# Mutations in a nanobody against growth inhibitor PemK

Target, the bacterial growth inhibitor PemK: MTRGAVVVVAAKGACTSKPRPAVVVQADAFNPTHASLTLCPITSDCVDAPLFRVTLPPGERTGLATVSQVMIDKVVSVPRAAIVREVGRCDLLHLEQIDEALRRWLDL

Starting nanobody, numbered sequentially along the chain: QLQLVESGGGLVQAGGSLRLSCTASGSAFSMGWFRQGPGKEREFVAYINLNNGLIYYADSVKGRFTISRDNAKNTLYLQMNSLKSEDTAVYYCAAVRYSYSLSNVWGKGTRVTVSS

This is the structural model for those sequences.
Amino acid sequence: MTRGAVVVVAAKGACTSKPRPAVVVQADAFNPTHASLTLCPITSDCVDAPLFRVTLPPGERTGLATVSQVMIDKVVSVPRAAIVREVGRCDLLHLEQIDEALRRWLDL
Amino acid sequence: QLQLVESGGGLVQAGGSLRLSCTASGSAFSMGWFRQGPGKEREFVAYINLNNGLIYYADSVKGRFTISRDNAKNTLYLQMNSLKSEDTAVYYCAAVRYSYSLSNVWGKGTRVTVSS
């Protein structure tokens, strides 16, 4: 799985009781060998917060059931073993929006 | 169990209007419309979050289609204006029951044909 992949992450920790989708934001150069994977979680509990939420459409390309949002403010690293499966991908336009939001969130 | 029943499809001339309805037999977290044209993948059209009313449209229909609902009738509408031949498709009502759902509940679909 590469940067921009939409994956399902197994439930773990106090804040996730169900498997949740997420987008891979880790650089591809580190992906094949690193023990963890840096993700932005995805939620269908959408809010009007464009500075730290990126809206993704549902469908076969993203693998999402309904309109959902990438939570930039919740970027996190998880063990690679927590990844259940890849279900889709962000297109280039949405991945560019995620990139811009991450730069802004992290003051880069 | 949540069930969805669409209605309102039909034949309409290009430039015309049509209103689709979808009645739900239970509660959902969000609802929306997808469509599948001849020889194409099913694609997203419009969405509404039933908790906070947030609405989102596919770019191809923005400004022409309007999603709305009647809570008392548990019914979702899609008002389709300025119809084009590329809007010809089977339109499916879809819902997810929970914010964490990974799959939709689907209606059986209603056919819309836009003649030029």

All structures and binding outcomes here are computed predictions, and none has been tested by experiment.

## Tyr47Asp/Asn49Val

At the start of the binder's CDR2, Tyr47 rests against target Val67, while Asn49 only grazes target Ser44 and Cys46. With Tyr47Asp/Asn49Val, the binder likely ranks far below the starting sequence, which remains the working design. The variant has no reliable modelled pose. A carboxylate beside nonpolar Val67 may be costly, but either mutation could be responsible.

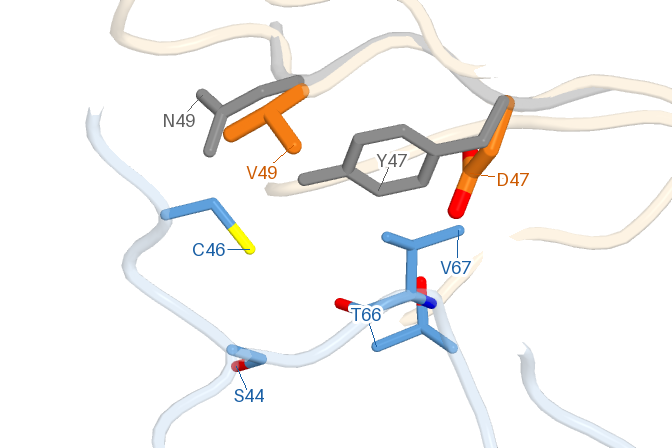
Tyr47Asp/Asn49Val laid onto the earlier pose near target Ser44, Cys46, Thr66 and Val67, with old side chains gray, new ones orange and target residues blue. Only one of the repeated predictions is pictured each time, with dashes for its possible hydrogen bonds; the text goes by what most predictions agree on, which may be fewer bonds.

## Tyr47Leu

Binder Tyr47, which lies against target Val67, now changes alone, to leucine. In the prediction, this variant seems to bind about as strongly as the working design, and it is not kept. Leucine meets target Thr66 and Val67, and binder Asn49 gains a hydrogen bond to the target's Ser44 backbone. A smaller hydrophobic side chain apparently suffices in this background.

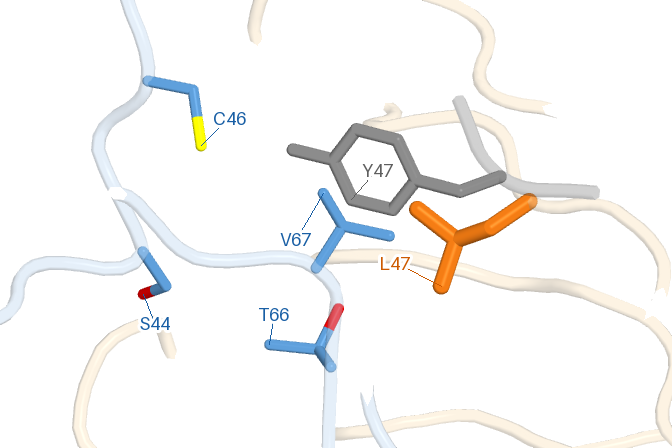
Tyr47Leu beside target Ser44, Cys46, Thr66 and Val67.

## Leu54Trp/Tyr56Ser

Further along CDR2, Leu54 touches target Cys46 and Val47, and Tyr56 covers target Thr55 and Val67. The Leu54Trp/Tyr56Ser variant is predicted to associate more readily, and it becomes the working design.

Tryptophan keeps leucine's contacts and extends to target Asp48, while serine only skims Val67. Binder Tyr47 now reaches target Cys46 and hydrogen-bonds to the Ser44 backbone, and binder Asn49 bonds to target Asp45, although binder Ser30 loses its bond to target Thr66. A closer fit along the target's Ser44–Asp48 loop plausibly outweighs the losses, though neither mutation is tested alone.

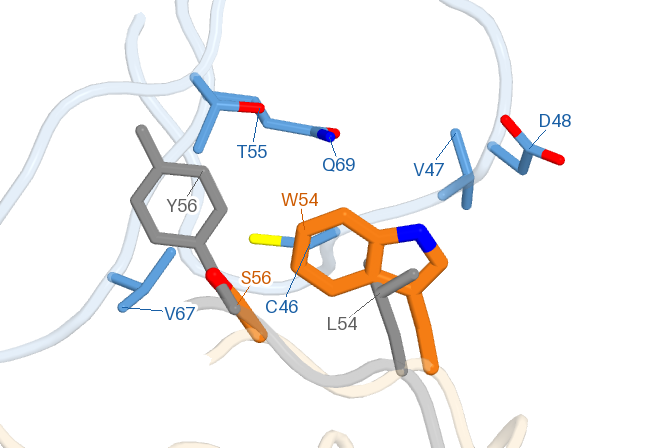
Leu54Trp/Tyr56Ser with target Cys46, Val47, Asp48, Thr55 and Val67.

## Trp54Phe/Ser56Asp

Binder Trp54 spans target Cys46 to Asp48, and binder Ser56 lightly touches target Val67. Predicted affinity following Trp54Phe/Ser56Asp turns out much lower, and the pair is dropped. No dependable complex emerges. The smaller ring may cover the loop less well, and aspartate may be poorly solvated next to Val67.

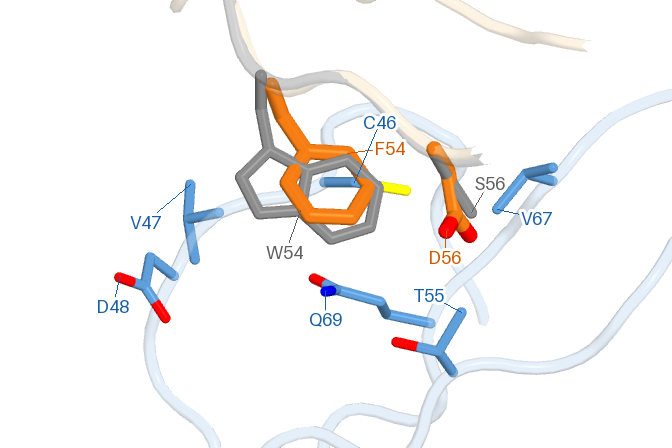
Trp54Phe/Ser56Asp superimposed on the earlier pose, with target Cys46, Val47, Asp48, Thr55 and Val67.

## Tyr47Leu/Asn104Arg

Binder Tyr47 bonds to the target's Ser44 backbone and contacts Cys46 and Val67. In CDR3, Asn104 sits against target Ala65 and bonds to its backbone. The Tyr47Leu/Asn104Arg change is predicted to hurt binding severely and is not kept.

The binder's placement becomes uncertain. Leucine is tolerated in the starting sequence, but here it removes a hydrogen bond that tyrosine has since gained. Arginine may also be too long to replace asparagine's close backbone contact.

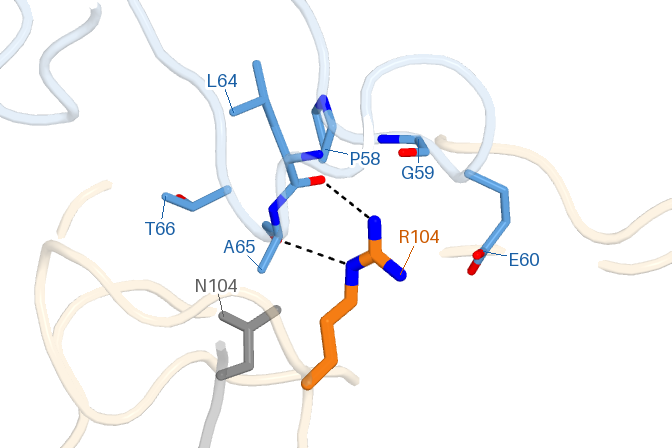
Asn104Arg near target Pro58, Glu60, Leu64, Ala65 and Thr66.

## Asn49Gly

Binder Asn49 hydrogen-bonds to target Asp45 and the backbone of Cys46. The Asn49Gly mutation sharply compromises computed affinity, so asparagine stays. The variant finds no convincing pose. Glycine has no side chain to bond with and makes the backbone more flexible, so this single mutation suggests that the amide anchors CDR2 to the target loop.

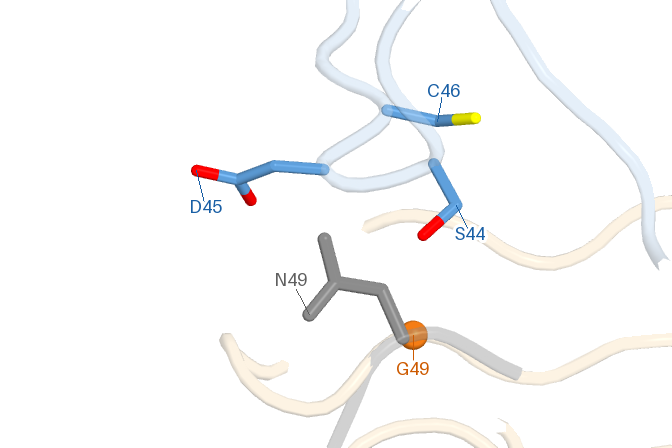
Asn49Gly laid onto the earlier pose beside target Ser44, Asp45 and Cys46.

## Tyr47Trp/Tyr100Gln

Binder Tyr47 bridges target Ser44, Cys46 and Val67, while Tyr100 in CDR3 leans on target Lys18 and Arg20. With Tyr47Trp/Tyr100Gln, the binder likely ranks far below the working design, which stands. The pose is too uncertain to assign contacts. An indole may not fit where tyrosine bonds to the backbone, and glutamine offers the long basic side chains no aromatic face, but these effects cannot be separated.

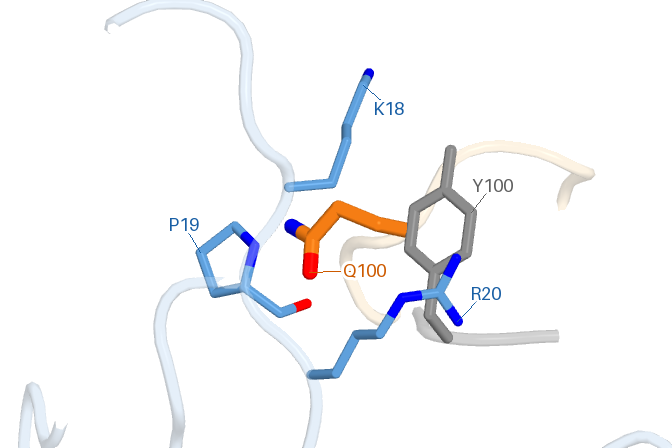
Tyr100Gln overlaid on the earlier pose with target Lys18, Pro19 and Arg20.

## Ile55Thr

Ile55, in the binder's CDR2, has no lasting contact with the target. It seems from the prediction that the Ile55Thr variant binds more strongly, and it becomes the working design. Threonine makes no steady contact either, so the contacts do not explain the gain. An indirect effect on the shape of CDR2 is possible.

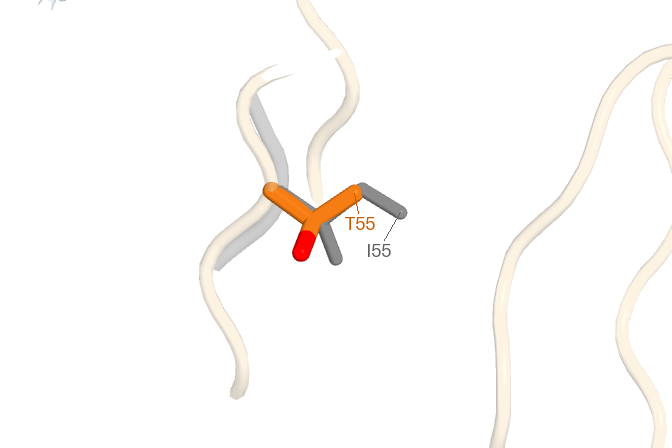
Ile55Thr, with no target residue close enough to draw.

## Asn49Tyr

Binder Asn49, still bonded to target Asp45 and the Cys46 backbone, becomes tyrosine. This variant is expected to associate far less readily than the working design and is set aside. It has no well-defined binding pose. Since both glycine and tyrosine fare badly, the site probably needs a compact polar group with asparagine's reach and bonding geometry.

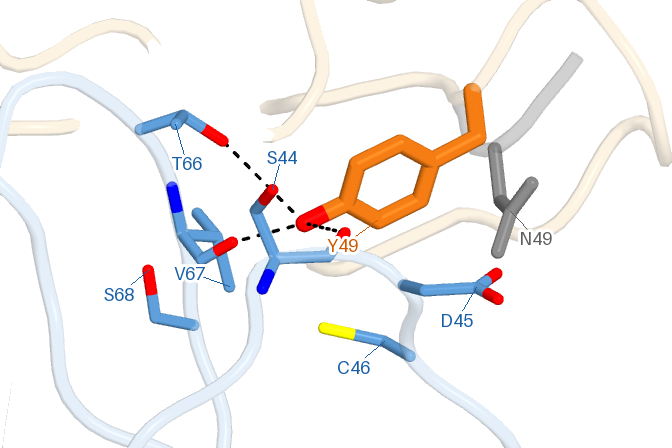
Asn49Tyr among target Ser44, Asp45, Cys46, Thr66 and Val67.

## Trp54Phe/Leu102Trp

Binder Trp54 lies along target Cys46, Val47 and Asp48, and Leu102 in CDR3 touches target Val8 and Pro21. Modelled affinity following Trp54Phe/Leu102Trp turns out lower, and neither mutation is kept.

Phenylalanine reaches the same loop residues, and the new tryptophan adds target Pro19 and Arg20. However, binder Ser99 loses its backbone-to-backbone bond with target Ser44, and binder Asn104 loses its packing against target Ala65. The bulky ring may displace CDR3, though the change in CDR2 could also contribute.

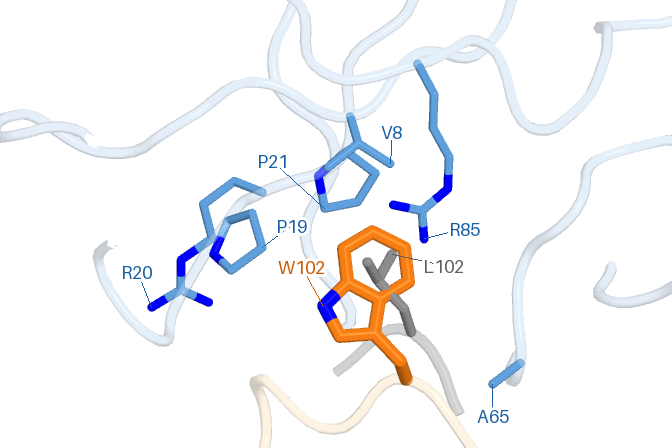
Leu102Trp with target Val8, Pro19, Arg20 and Pro21.

## Tyr98Lys/Leu102Phe

Within CDR3, Tyr98 brushes target Ser44, and Leu102 rests on target Val8 and Pro21. The Tyr98Lys/Leu102Phe change hurts predicted binding, leaving the working design in place. Lysine likewise only brushes Ser44, while phenylalanine adds target Pro19 and Arg20. Again a wider footprint at binder position 102 comes with a poorer result. The ring may crowd the site, or lysine may be unwelcome near the target's basic Lys18 and Arg20.

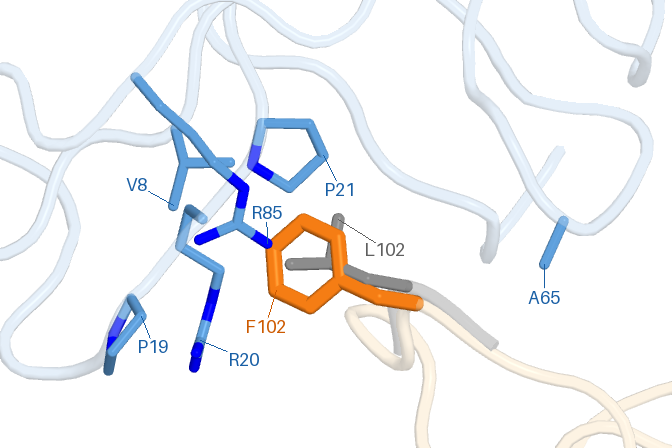
Leu102Phe with target Val8, Pro19, Arg20 and Pro21.

## Leu102Ile

Binder Leu102, on the nonpolar patch formed by target Val8 and Pro21, is exchanged for its isomer. The Leu102Ile mutation is predicted to leave affinity about the same and is not adopted. Isoleucine keeps Pro21 but lets go of Val8, which suggests that the Val8 contact is dispensable.

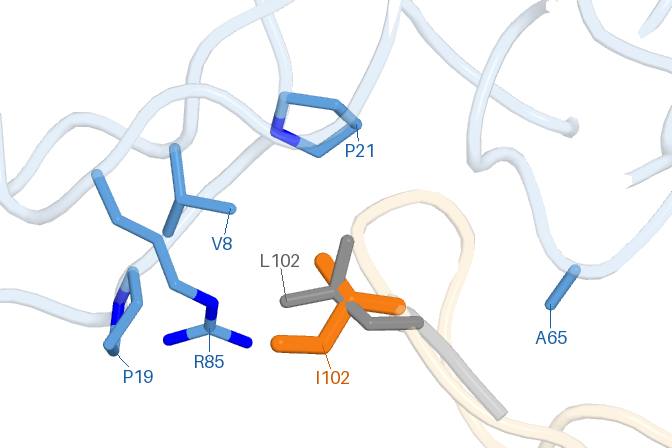
Leu102Ile near target Val8, Pro19 and Pro21.

## Ser56Tyr/Tyr100Asp

Binder Ser56 now sits against target Val67, and binder Tyr100 contacts target Lys18 and Arg20, hydrogen-bonding to the lysine. With Ser56Tyr/Tyr100Asp, the binder likely ranks alongside the working design, which is retained.

The restored tyrosine covers target Thr55 and Val67. Aspartate touches only Arg20, with no salt bridge evident, and binder Tyr98 picks up target Lys18. Gains at one site may offset losses at the other, or both mutations may matter little.

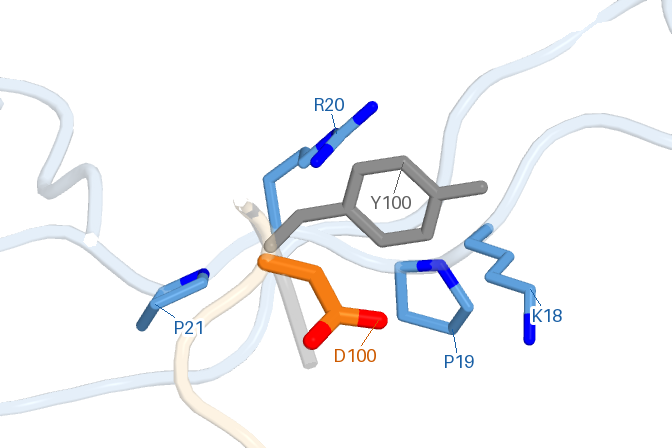
Tyr100Asp beside target Lys18, Pro19, Arg20 and Pro21.

## Tyr47Leu/Leu102Phe

Binder Tyr47 holds the target's Ser44 backbone and touches Cys46 and Val67, while binder Leu102 meets target Val8 and Pro21. As modelled, the Tyr47Leu/Leu102Phe variant seems to bind far less strongly than the working design, and it is discarded. No trustworthy pose is found. Losing tyrosine's hydrogen bond may compound crowding by the new ring in CDR3.

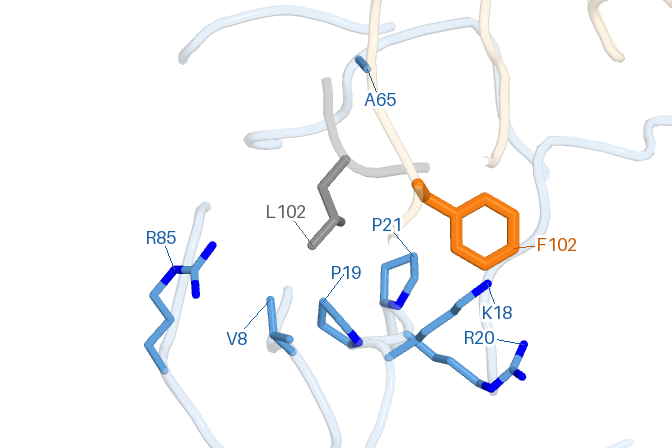
Leu102Phe placed on the earlier pose with target Val8, Lys18, Pro19, Arg20 and Pro21.

## Asn104Tyr

Binder Asn104, which nestles against target Ala65 and bonds to its backbone, changes alone to tyrosine. The variant is predicted to associate much less readily than the working design, so asparagine is retained. Its position on the target is unresolved. Together with the earlier arginine variant, this suggests that large side chains cannot reproduce the short amide's fit against the backbone.

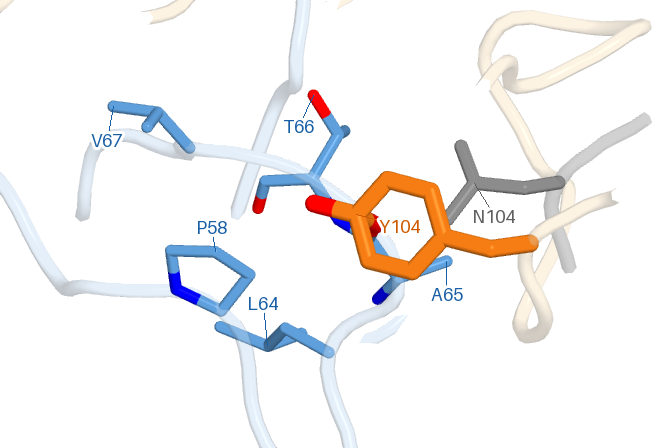
Asn104Tyr near target Pro58, Leu64, Ala65, Thr66 and Val67.

## Asn52Ser/Trp54Met

In CDR2, Asn52 bonds to the backbone of target Cys46, and Trp54 covers target Cys46 through Asp48. Computed affinity following Asn52Ser/Trp54Met turns out lower, and the pair is not carried forward. Serine preserves the hydrogen bond and binder Phe29 gains contact with target Ser44, but methionine no longer reaches Asp48. Loss of the broad, rigid indole is a plausible cause, although serine may share the responsibility.

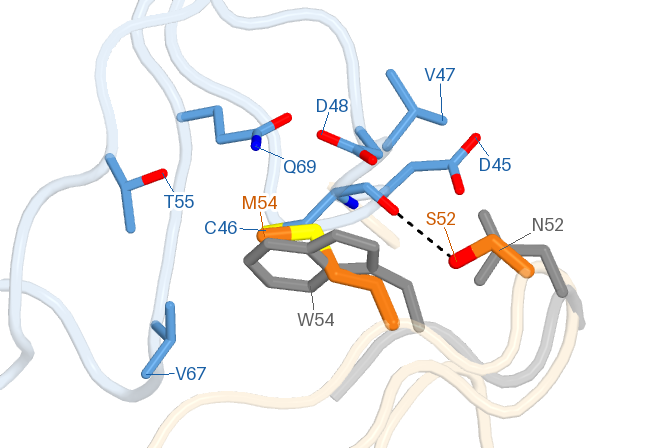
Asn52Ser/Trp54Met with target Asp45, Cys46, Val47 and Asp48.

## Ser56Tyr/Ser99Pro

Binder Ser56 touches target Val67, while Ser99 in CDR3 bonds through its backbone to target Ser44 and rests on Asp45. The Ser56Tyr/Ser99Pro change is predicted to help binding, and both mutations enter the working design.

Tyrosine regains target Thr55. Proline keeps serine's contacts, consistent with bonding through the backbone carbonyl. Binder Tyr100 loses its packing against target Lys18, as does binder Leu102 against target Val8. Proline may stiffen CDR3 in a suitable shape while tyrosine buries more surface, but neither can be credited alone.

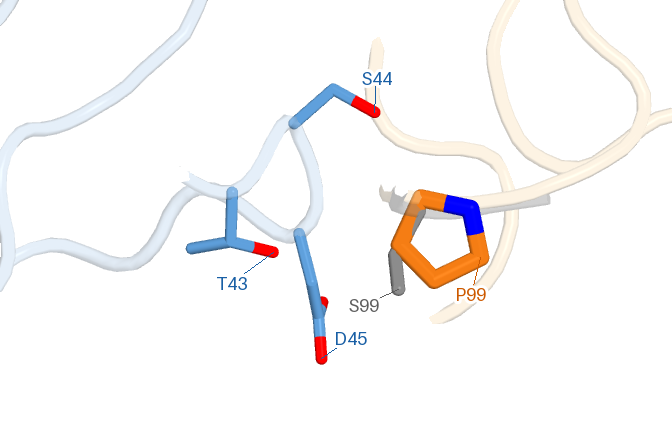
Ser99Pro beside target Thr43, Ser44 and Asp45.

## Leu54Trp/Ile55Thr/Ser99Pro

The best design overall carries Leu54Trp/Ile55Thr/Ser99Pro, with position 56 back to its original tyrosine. It is predicted to bind far better than the starting nanobody, with moderate confidence in the modelled interface.

Final sequence: QLQLVESGGGLVQAGGSLRLSCTASGSAFSMGWFRQGPGKEREFVAYINLNNGWTYYADSVKGRFTISRDNAKNTLYLQMNSLKSEDTAVYYCAAVRYPYSLSNVWGKGTRVTVSS

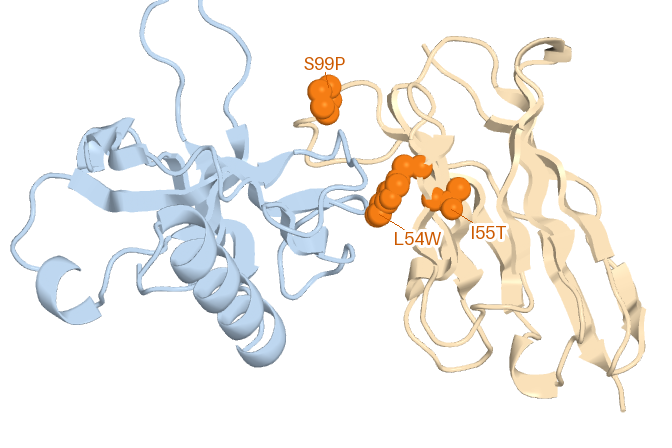
The whole final complex, with the target pale blue, the binder pale orange and the Leu54Trp/Ile55Thr/Ser99Pro side chains as orange spheres.

## What PemK wants from a binder

The predictions favor a binder that grips the target's Ser44–Asp48 loop with hydrogen bonds and aromatic packing while also holding its Ala65–Val67 stretch. The clearest evidence is for short amides on the binder: Asn49 against target Asp45 and Cys46, and Asn104 against the target's Ala65 backbone. Binder Tyr47, Asn52 and the Pro99 backbone add bonds to the Ser44–Asp48 loop, and Trp54 covers it with a broad ring, though support for these comes from paired mutations.

Around this core, binder Tyr56 and Phe44 cover target Val67, and binder Tyr100 bonds to target Arg20. A medium aliphatic side chain at binder position 102 suits target Pro21. Threonine is favored over isoleucine at binder position 55 despite making no steady contact.

The predictions argue against removing or enlarging the binder's Asn49 side chain, or enlarging Asn104. More tentatively, they disfavor replacing Trp54, replacing Tyr47 once it bonds to the target, aspartate at binder position 47 or 56, and aromatic rings at 102, even where these touch more of the target.